Substitutions in a minibinder against a bacterial four helix bundle protein

The target is a bacterial four helix bundle protein, or possibly one domain of it: MNQQELEDRLIYFAADIVNFIEMLPATTAGKHFAGQLVRSGTSPALNYGEARGAESRKDFIHKNKVVLKELRESLIALKIIKIVKLIYGDQFLLNKLLKESDELVSIFVATLKSLGGK

The starting binder is: SASPAQRAANLRAFFDAFYEVQRLFRQGLRENPDPDALRRAAAEDDDEDAASEDEWTDDDPGAAARLRRRRRKLLRKFRQ

Backbone model:
């Protein structure tokens, strides 16, 4: 099924986010971003999966717009984390997530624009 | 007017076309890993036939064809 590969990719993104937030420091900023990212980083997979059961084109498009919104929020949070250097030591997972979230955002932007969405 | 069964089939055809366009963009990024280029290619589509949300109904048998046409045009722009 054409959607399965992207759904799996969003599930692995969510898993990587869950693992990543354990690397954040137990500071006010670290706890804030952990709470934000656990929500915004896992919601894309859930909403993308639910879109398959949509009963109208409008509902389907709306659910995909929610996926895009959550991916953008995740990307911005990750960018802030990188700028303020909240992660000490190995940067591999942070950089992987920055790259993956940027690619996922571009896929959803392009797909939604190809539908003539405003 | 479309029957409930035909509306369900039209909806499924629309989902399949949407997912196919996503698959092609994923493949395009594997070949040219430049997310900004994809965004620019998508944004440069001035196709007058582009459907708006208001033009999409579940009993419109042409919606999938319009999606496929959009997909083809976007792919051409993305690969140039």
């Amino acid at each position: 099924m054409n959607q399965q590969e992207l759904e799996d990719r969003l599930i692995y993104f969510a898993a990587d986010i869950v693992n990543f937030i354990e690397m954040l420091p137990a500071t006010t900023a670290g706890k804030h971003f952990a709470g934000q990212l656990v929500r915004s980083g896992t919601s894309p997979a859930l909403n993308y999966g639910e879109a398959r059961g949509a009963e109208s084109r409008k509902d389907f498009i709306h659910k995909n717009k929610v996926v895009l919104k959550e991916l953008r929020e995740s990307l911005i949070a990750l960018k802030i984390i990188k700028i303020v250097k909240l992660i000490y030591g190995d940067q591999f997972l942070l950089n992987k997530l920055l790259k993956e979230s940027d690619e996922l955002v571009s896929i959803f932007v392009a797909t939604l624009k190809s539908l003539g969405g405003k | 007017s479309a029957s409930p069964a035909q509306r369900a089939a039209n909806l499924r055809a629309f989902f399949d076309a949407f997912y196919e366009v996503q698959r092609l963009f994923r493949q395009g990024l594997r070949e040219n890993p430049d997310p900004d280029a994809l965004r620019r290619a998508a944004a440069e589509d001035d196709d007058e036939d582009a459907a708006s949300e208001d033009e999409w109904t579940d009993d419109d048998p042409g919606a999938a064809a319009r999606l496929r046409r959009r997909r083809r045009k976007l792919l051409r722009k993305f690969r140039q």

All structures here are computed rather than measured, so read every effect on binding as a prediction.

Problem. How would you rate E20L+A51L+T57D as a change to the starting binder?

Solution. Very harmful, by prediction. In the parent, meaning the best design so far, E20 hydrogen bonds to target N2, A51 grazes target G117, and T57 makes a backbone hydrogen bond to target R57. The variant cannot be placed reliably, so no single substitution takes the blame.

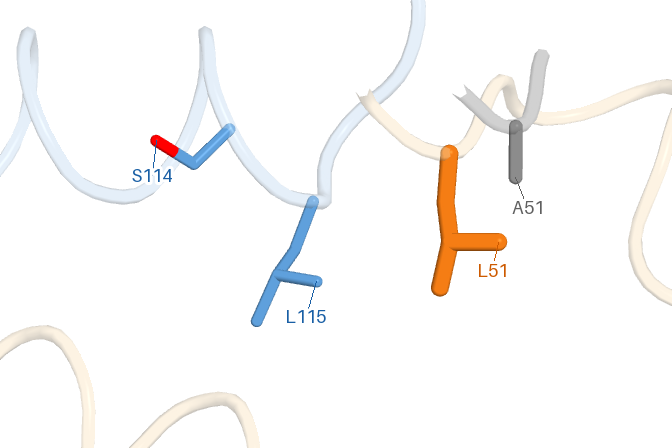
A51L is shown with target S114 and L115, with the old side chain gray, the new one orange and target residues blue. Dashes in these pictures mark polar contacts in a single prediction; the discussion ignores those that don't recur across predictions.

Problem. If F15Y+T57Y+L74R goes into the parent, is the complex more or less stable?

Solution. Much less stable, as modeled. The parent's F15 rests against target A54 and F60, and its L74 against target S114. Added polarity or bulk may fit poorly, but without a trustworthy pose the cause stays open.

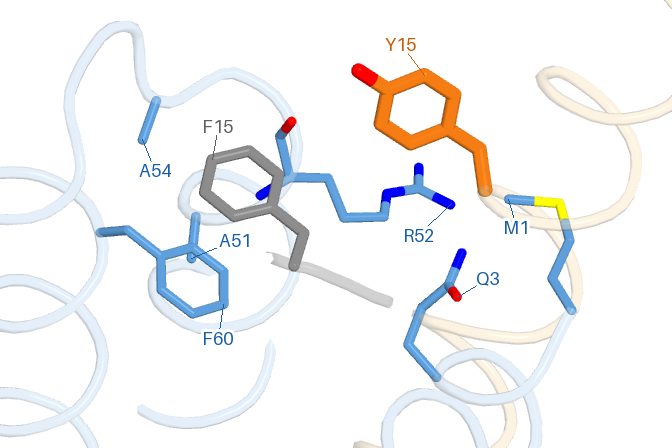
F15Y, laid onto the parent's pose, is shown with target M1, Q3, A51, R52, A54 and F60.

Problem. Would the E20Q variant bind less well than the parent?

Solution. Yes, it is predicted to bind far less well. Binder E20 hydrogen bonds to target N2, and with glutamine there, no dependable complex emerges. Since size hardly changes, the carboxylate itself seems to matter, which could also account for the variant containing E20L.

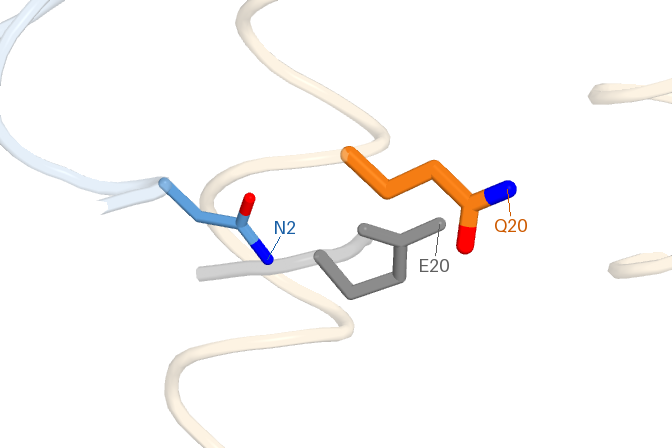
E20Q, laid onto the parent's pose, is shown with target N2.

Problem. Is F15Q+R23Q+A51V deleterious to binding?

Solution. No, it is predicted to be advantageous, and this variant becomes the parent. In helix 1, Q15 keeps target F60 but releases A54, while Q23 only skims target N2 and E5. In the binder's loop, V51 brushes target L115 through G117, and W56 gains contact with target I61 and K65. A better seated loop may help, though no substitution is isolated.

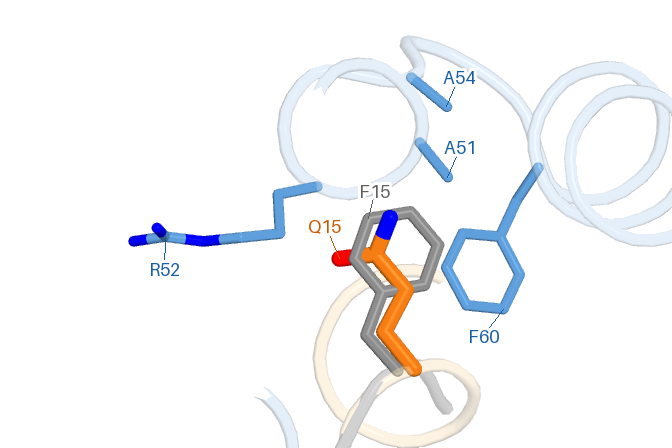
F15Q is shown with target A51, R52, A54 and F60.

Problem. How does Y19F rate as a modification?

Solution. Harmful, the prediction says. Either ring in helix 1 meets target Q3, Y48 and F60, so the contacts do not explain the loss. Only the hydroxyl is removed, suggesting that it suits this partly polar patch.

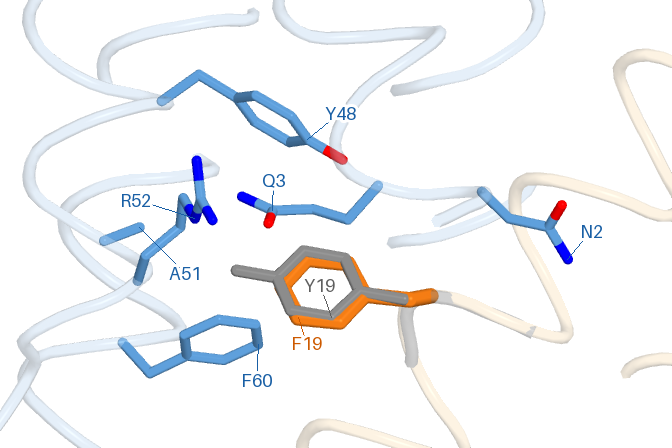
Y19F is shown with target N2, Q3, Y48, A51, R52 and F60.

Problem. Does L11M+R39Y+A42Y make the complex more or less stable?

Solution. Far less stable, by prediction. In helix 2, Y39 still lies against target S106 and V109 but loses arginine's salt bridge and backbone hydrogen bond to target D102, a plausible cost. Binder M11 also gives up target E55, while Y42 merely retains target K113.

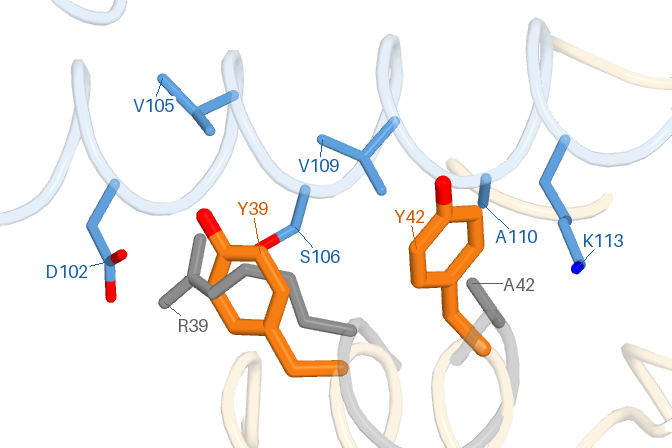
R39Y+A42Y is shown with target D102, V105, S106, V109, A110 and K113.

Problem. Would R26D+L29R+T57D bind less well than the parent?

Solution. Yes, much less well in the model. Binder D26 trades a salt bridge with target E5 for one with R9, and binder R29 leaves target I107 to pair with E103. Binder D57 preserves the backbone bond to target R57. The new charge pairs apparently cannot replace nonpolar packing.

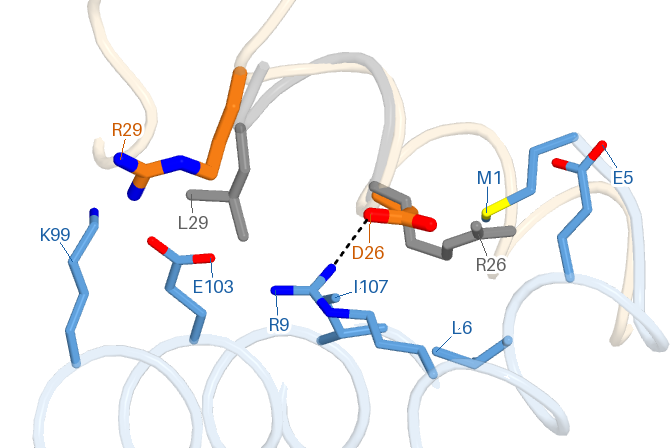
R26D+L29R is shown with target M1, E5, L6, R9, K99, E103 and I107.

Problem. Is Q15W+E53Q+W56I deleterious?

Solution. Yes, it is predicted to be severely so. The parent's W56 spreads across target R57, I61, K65 and L115, whereas I56 only grazes target K58. Binder Q53 gains a hydrogen bond to target K65 and contact with L115, and binder W15 reaches target A54. These gains probably fail to offset the loop's missing indole.

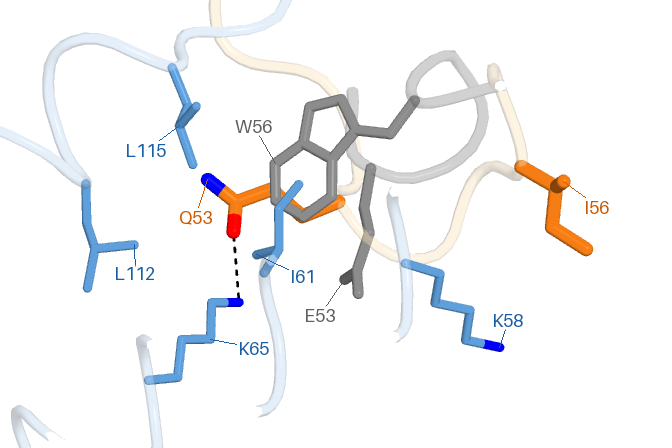
W56I+E53Q is shown with target K58, I61, K65, L112 and L115, with the parent laid onto the new pose.

Problem. How would you rate L11Y+Y19K+R26L?

Solution. Harmful, as computed. Along helix 1, Y11 adds a hydrogen bond to the backbone of target A54, and L26 forfeits the salt bridge to target E5. Binder K19 abandons target Q3, Y48 and F60 and sits near the target's positive R52. Exchanging aromatic packing for repulsion is a likely contributor.

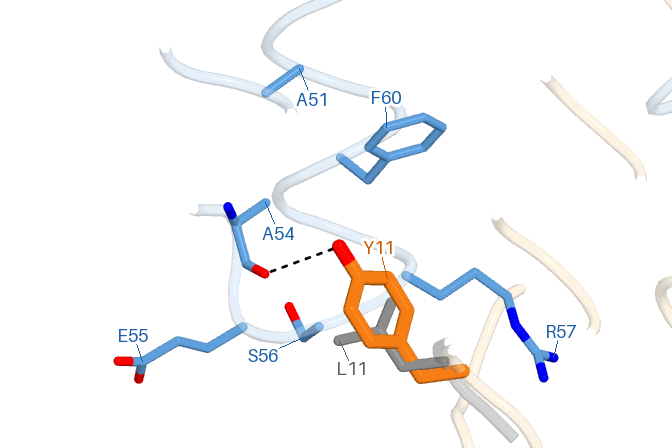
L11Y is shown with target A51, A54, E55, S56, R57 and F60.

Problem. With Q15F+R26S+D47L, is the complex more or less stable?

Solution. It is expected to be much less stable. Binder S26 hydrogen bonds to target R9 but loses E5, L6 and I107. Binder F15 regains target A54, and L47 in the loop meets target K113. These mixed changes do not reveal which substitution is costly.

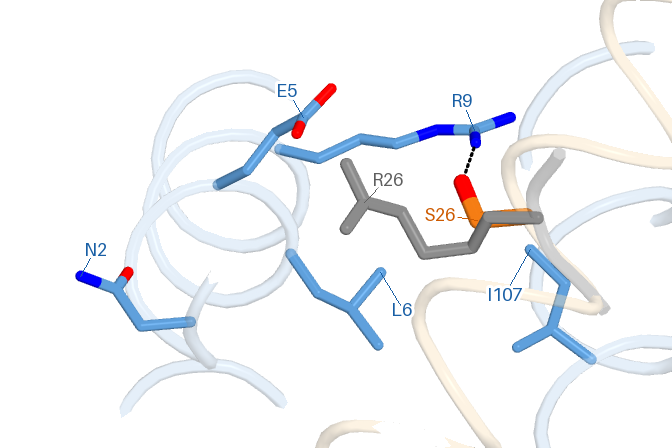
R26S is shown with target N2, E5, L6, R9 and I107.

Problem. Would the R71G variant bind less well than the parent?

Solution. No, it is predicted to bind better, and it becomes the parent. Position 71 in helix 3 scarcely reaches target S114 before or after, and binder R70 loses contact with target L115. The contacts do not explain the gain; perhaps removing a long, charged side chain lets the helix settle differently.

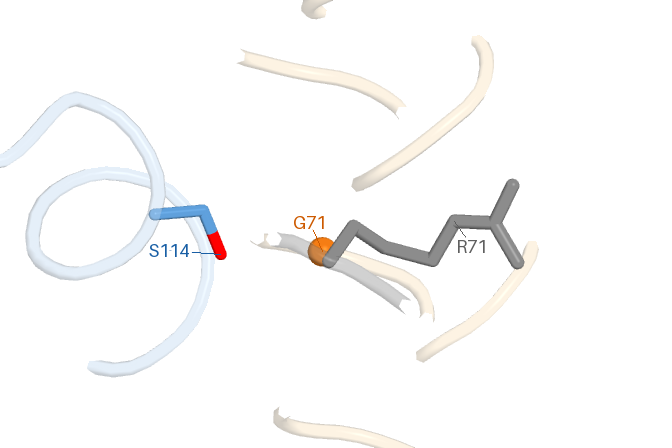
R71G is shown with target S114.

Problem. Is F14R+F18S+D45F deleterious to binding?

Solution. Yes, strongly so by prediction, with no reliable pose. In the parent, F14 and F18 together cover target F60, I61, L112 and L115, while D45 hardly reaches target K113. Charged and small polar replacements in helix 1 probably dismantle this hydrophobic center.

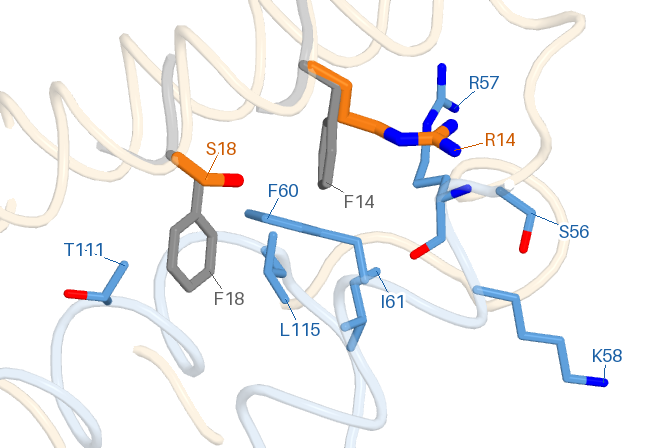
F18S+F14R, laid onto the parent's pose, is shown with target S56, R57, K58, F60, I61, T111 and L115.

Problem. How does R26A+S52D+L74I rate as a modification?

Solution. Neutral in the model, so the parent stays. Binder A26 loses the salt bridge to target E5, D52 makes no lasting contact, and I74 keeps target K113. Meanwhile binder F25 gains target I107 and L29 gains target E103. The arginine at 26 thus looks dispensable here, perhaps because its neighbors compensate.

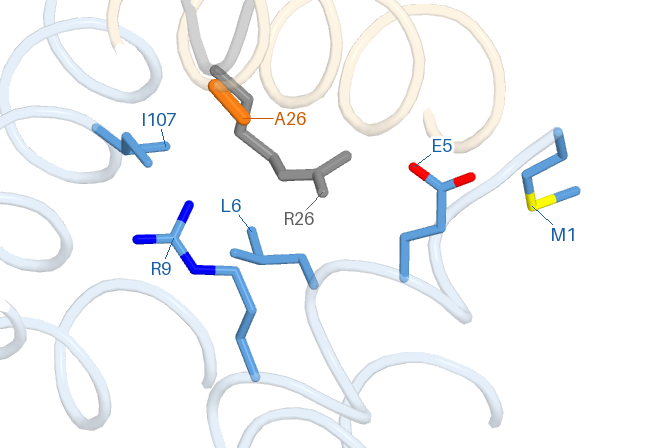
R26A is shown with target M1, E5, L6, R9 and I107.

Problem. If F25L goes into the parent, is the complex more or less stable?

Solution. About equally stable, as predicted from the model, and F25 is retained. Leucine in helix 1 touches target A110 and T111 just as phenylalanine does, suggesting that nonpolar bulk suffices without a ring.

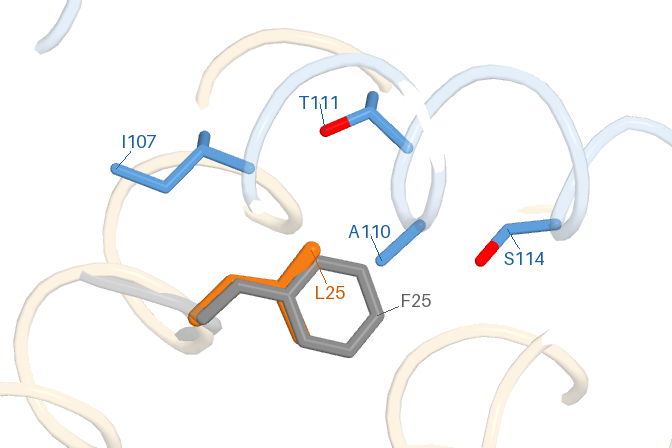
F25L is shown with target I107, A110, T111 and S114.

Problem. Would Q15I+F18A+L67Y bind less well than the parent?

Solution. Yes, weaker binding is predicted. Binder I15 and Y67 keep their predecessors' partners, but A18 holds only target F60, losing N64, T111, L112 and L115. The space left by the ring is the likeliest cause, despite new hydrogen bonds from binder Q22 and Q23.

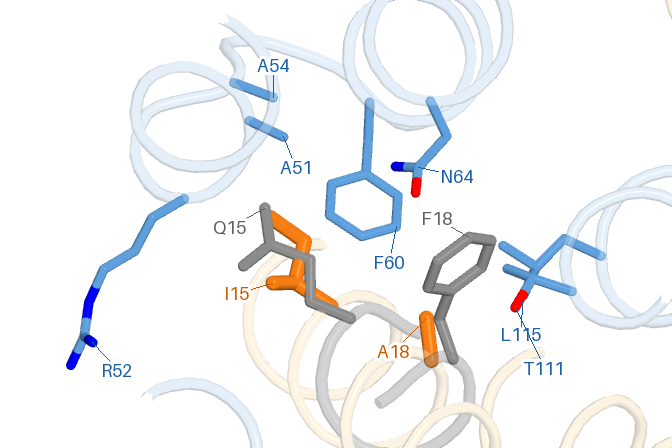
F18A+Q15I is shown with target A51, R52, A54, F60, N64, T111 and L115.

Problem. Is L29K+D47S+G71S deleterious?

Solution. Yes, the computed penalty is large. Binder K29 shifts from target I107 to E103, and helix 2 loses contacts with target D102 and E103. The resemblance to L29R suggests that position 29 prefers a nonpolar residue, although S47 and S71, with little target contact, could act indirectly.

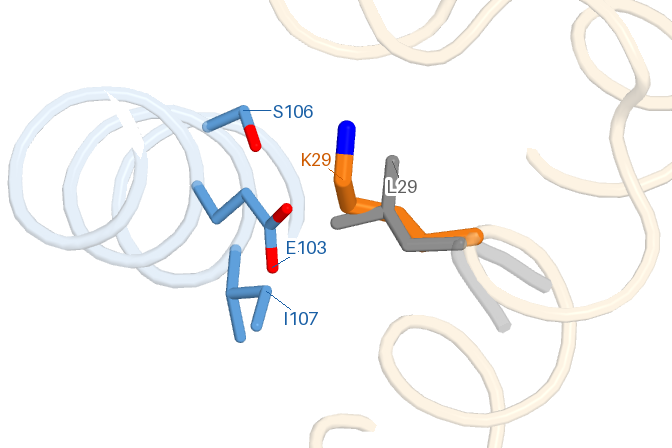
L29K is shown with target E103, S106 and I107.

Problem. How would you rate A42Y+V51S+T57Y?

Solution. Harmful, according to the prediction. In the loop, S51 adds a backbone hydrogen bond to target K65, and Y57 keeps the one to target R57. Binder Y42 extends from target K113 onto V109 and A110, while binder R39 loses target S106 and V109. The larger ring may be displacing its neighbor on helix 2.

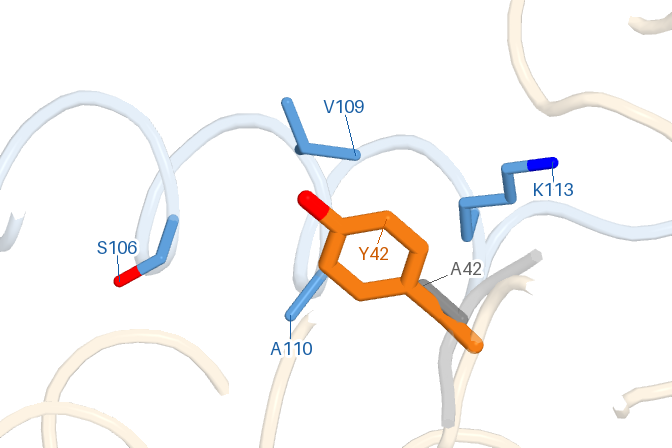
A42Y is shown with target S106, V109, A110 and K113.

The best design overall carries F15Q+R23Q+A51V+R71G and is predicted to bind far better than the start, with a confidently modeled interface: SASPAQRAANLRAFQDAFYEVQQLFRQGLRENPDPDALRRAAAEDDDEDAVSEDEWTDDDPGAAARLRRRGRKLLRKFRQ

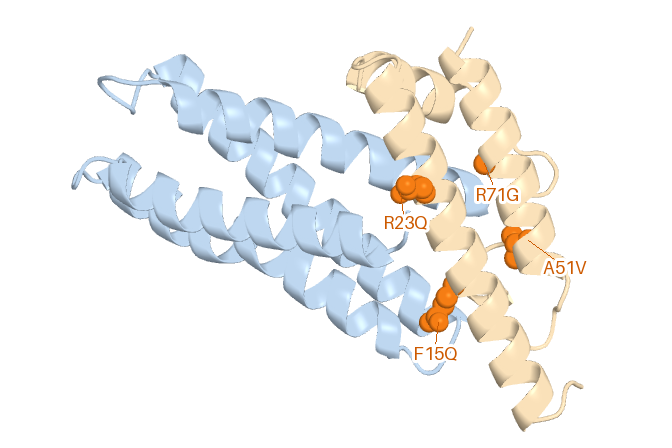
The final complex is shown with the target pale blue, the binder pale orange and the side chains that differ from the start as orange spheres.

What, then, does this target want? The predictions favor an aromatic center, with binder F14 and F18 over target F60 and L115, Y19 with its hydroxyl beside target Y48, and W56 across target R57, I61 and L115. Around it they favor nonpolar L29 against target I107, positive R39 paired with target D102, and either phenylalanine or leucine at binder position 25. They also favor glycine over arginine at 71, Q15, Q23 and V51 as a set, and keeping E20, although its bond to target N2 is not among the final design's main contacts.

The predictions disfavor shrinking or charging the central aromatics, placing a positive charge at binder position 29, and putting tyrosine at 39 or 42. Most of those lessons are inferred from combined substitutions, but they share a pattern: a new salt bridge or hydrogen bond seldom appears to repay lost packing.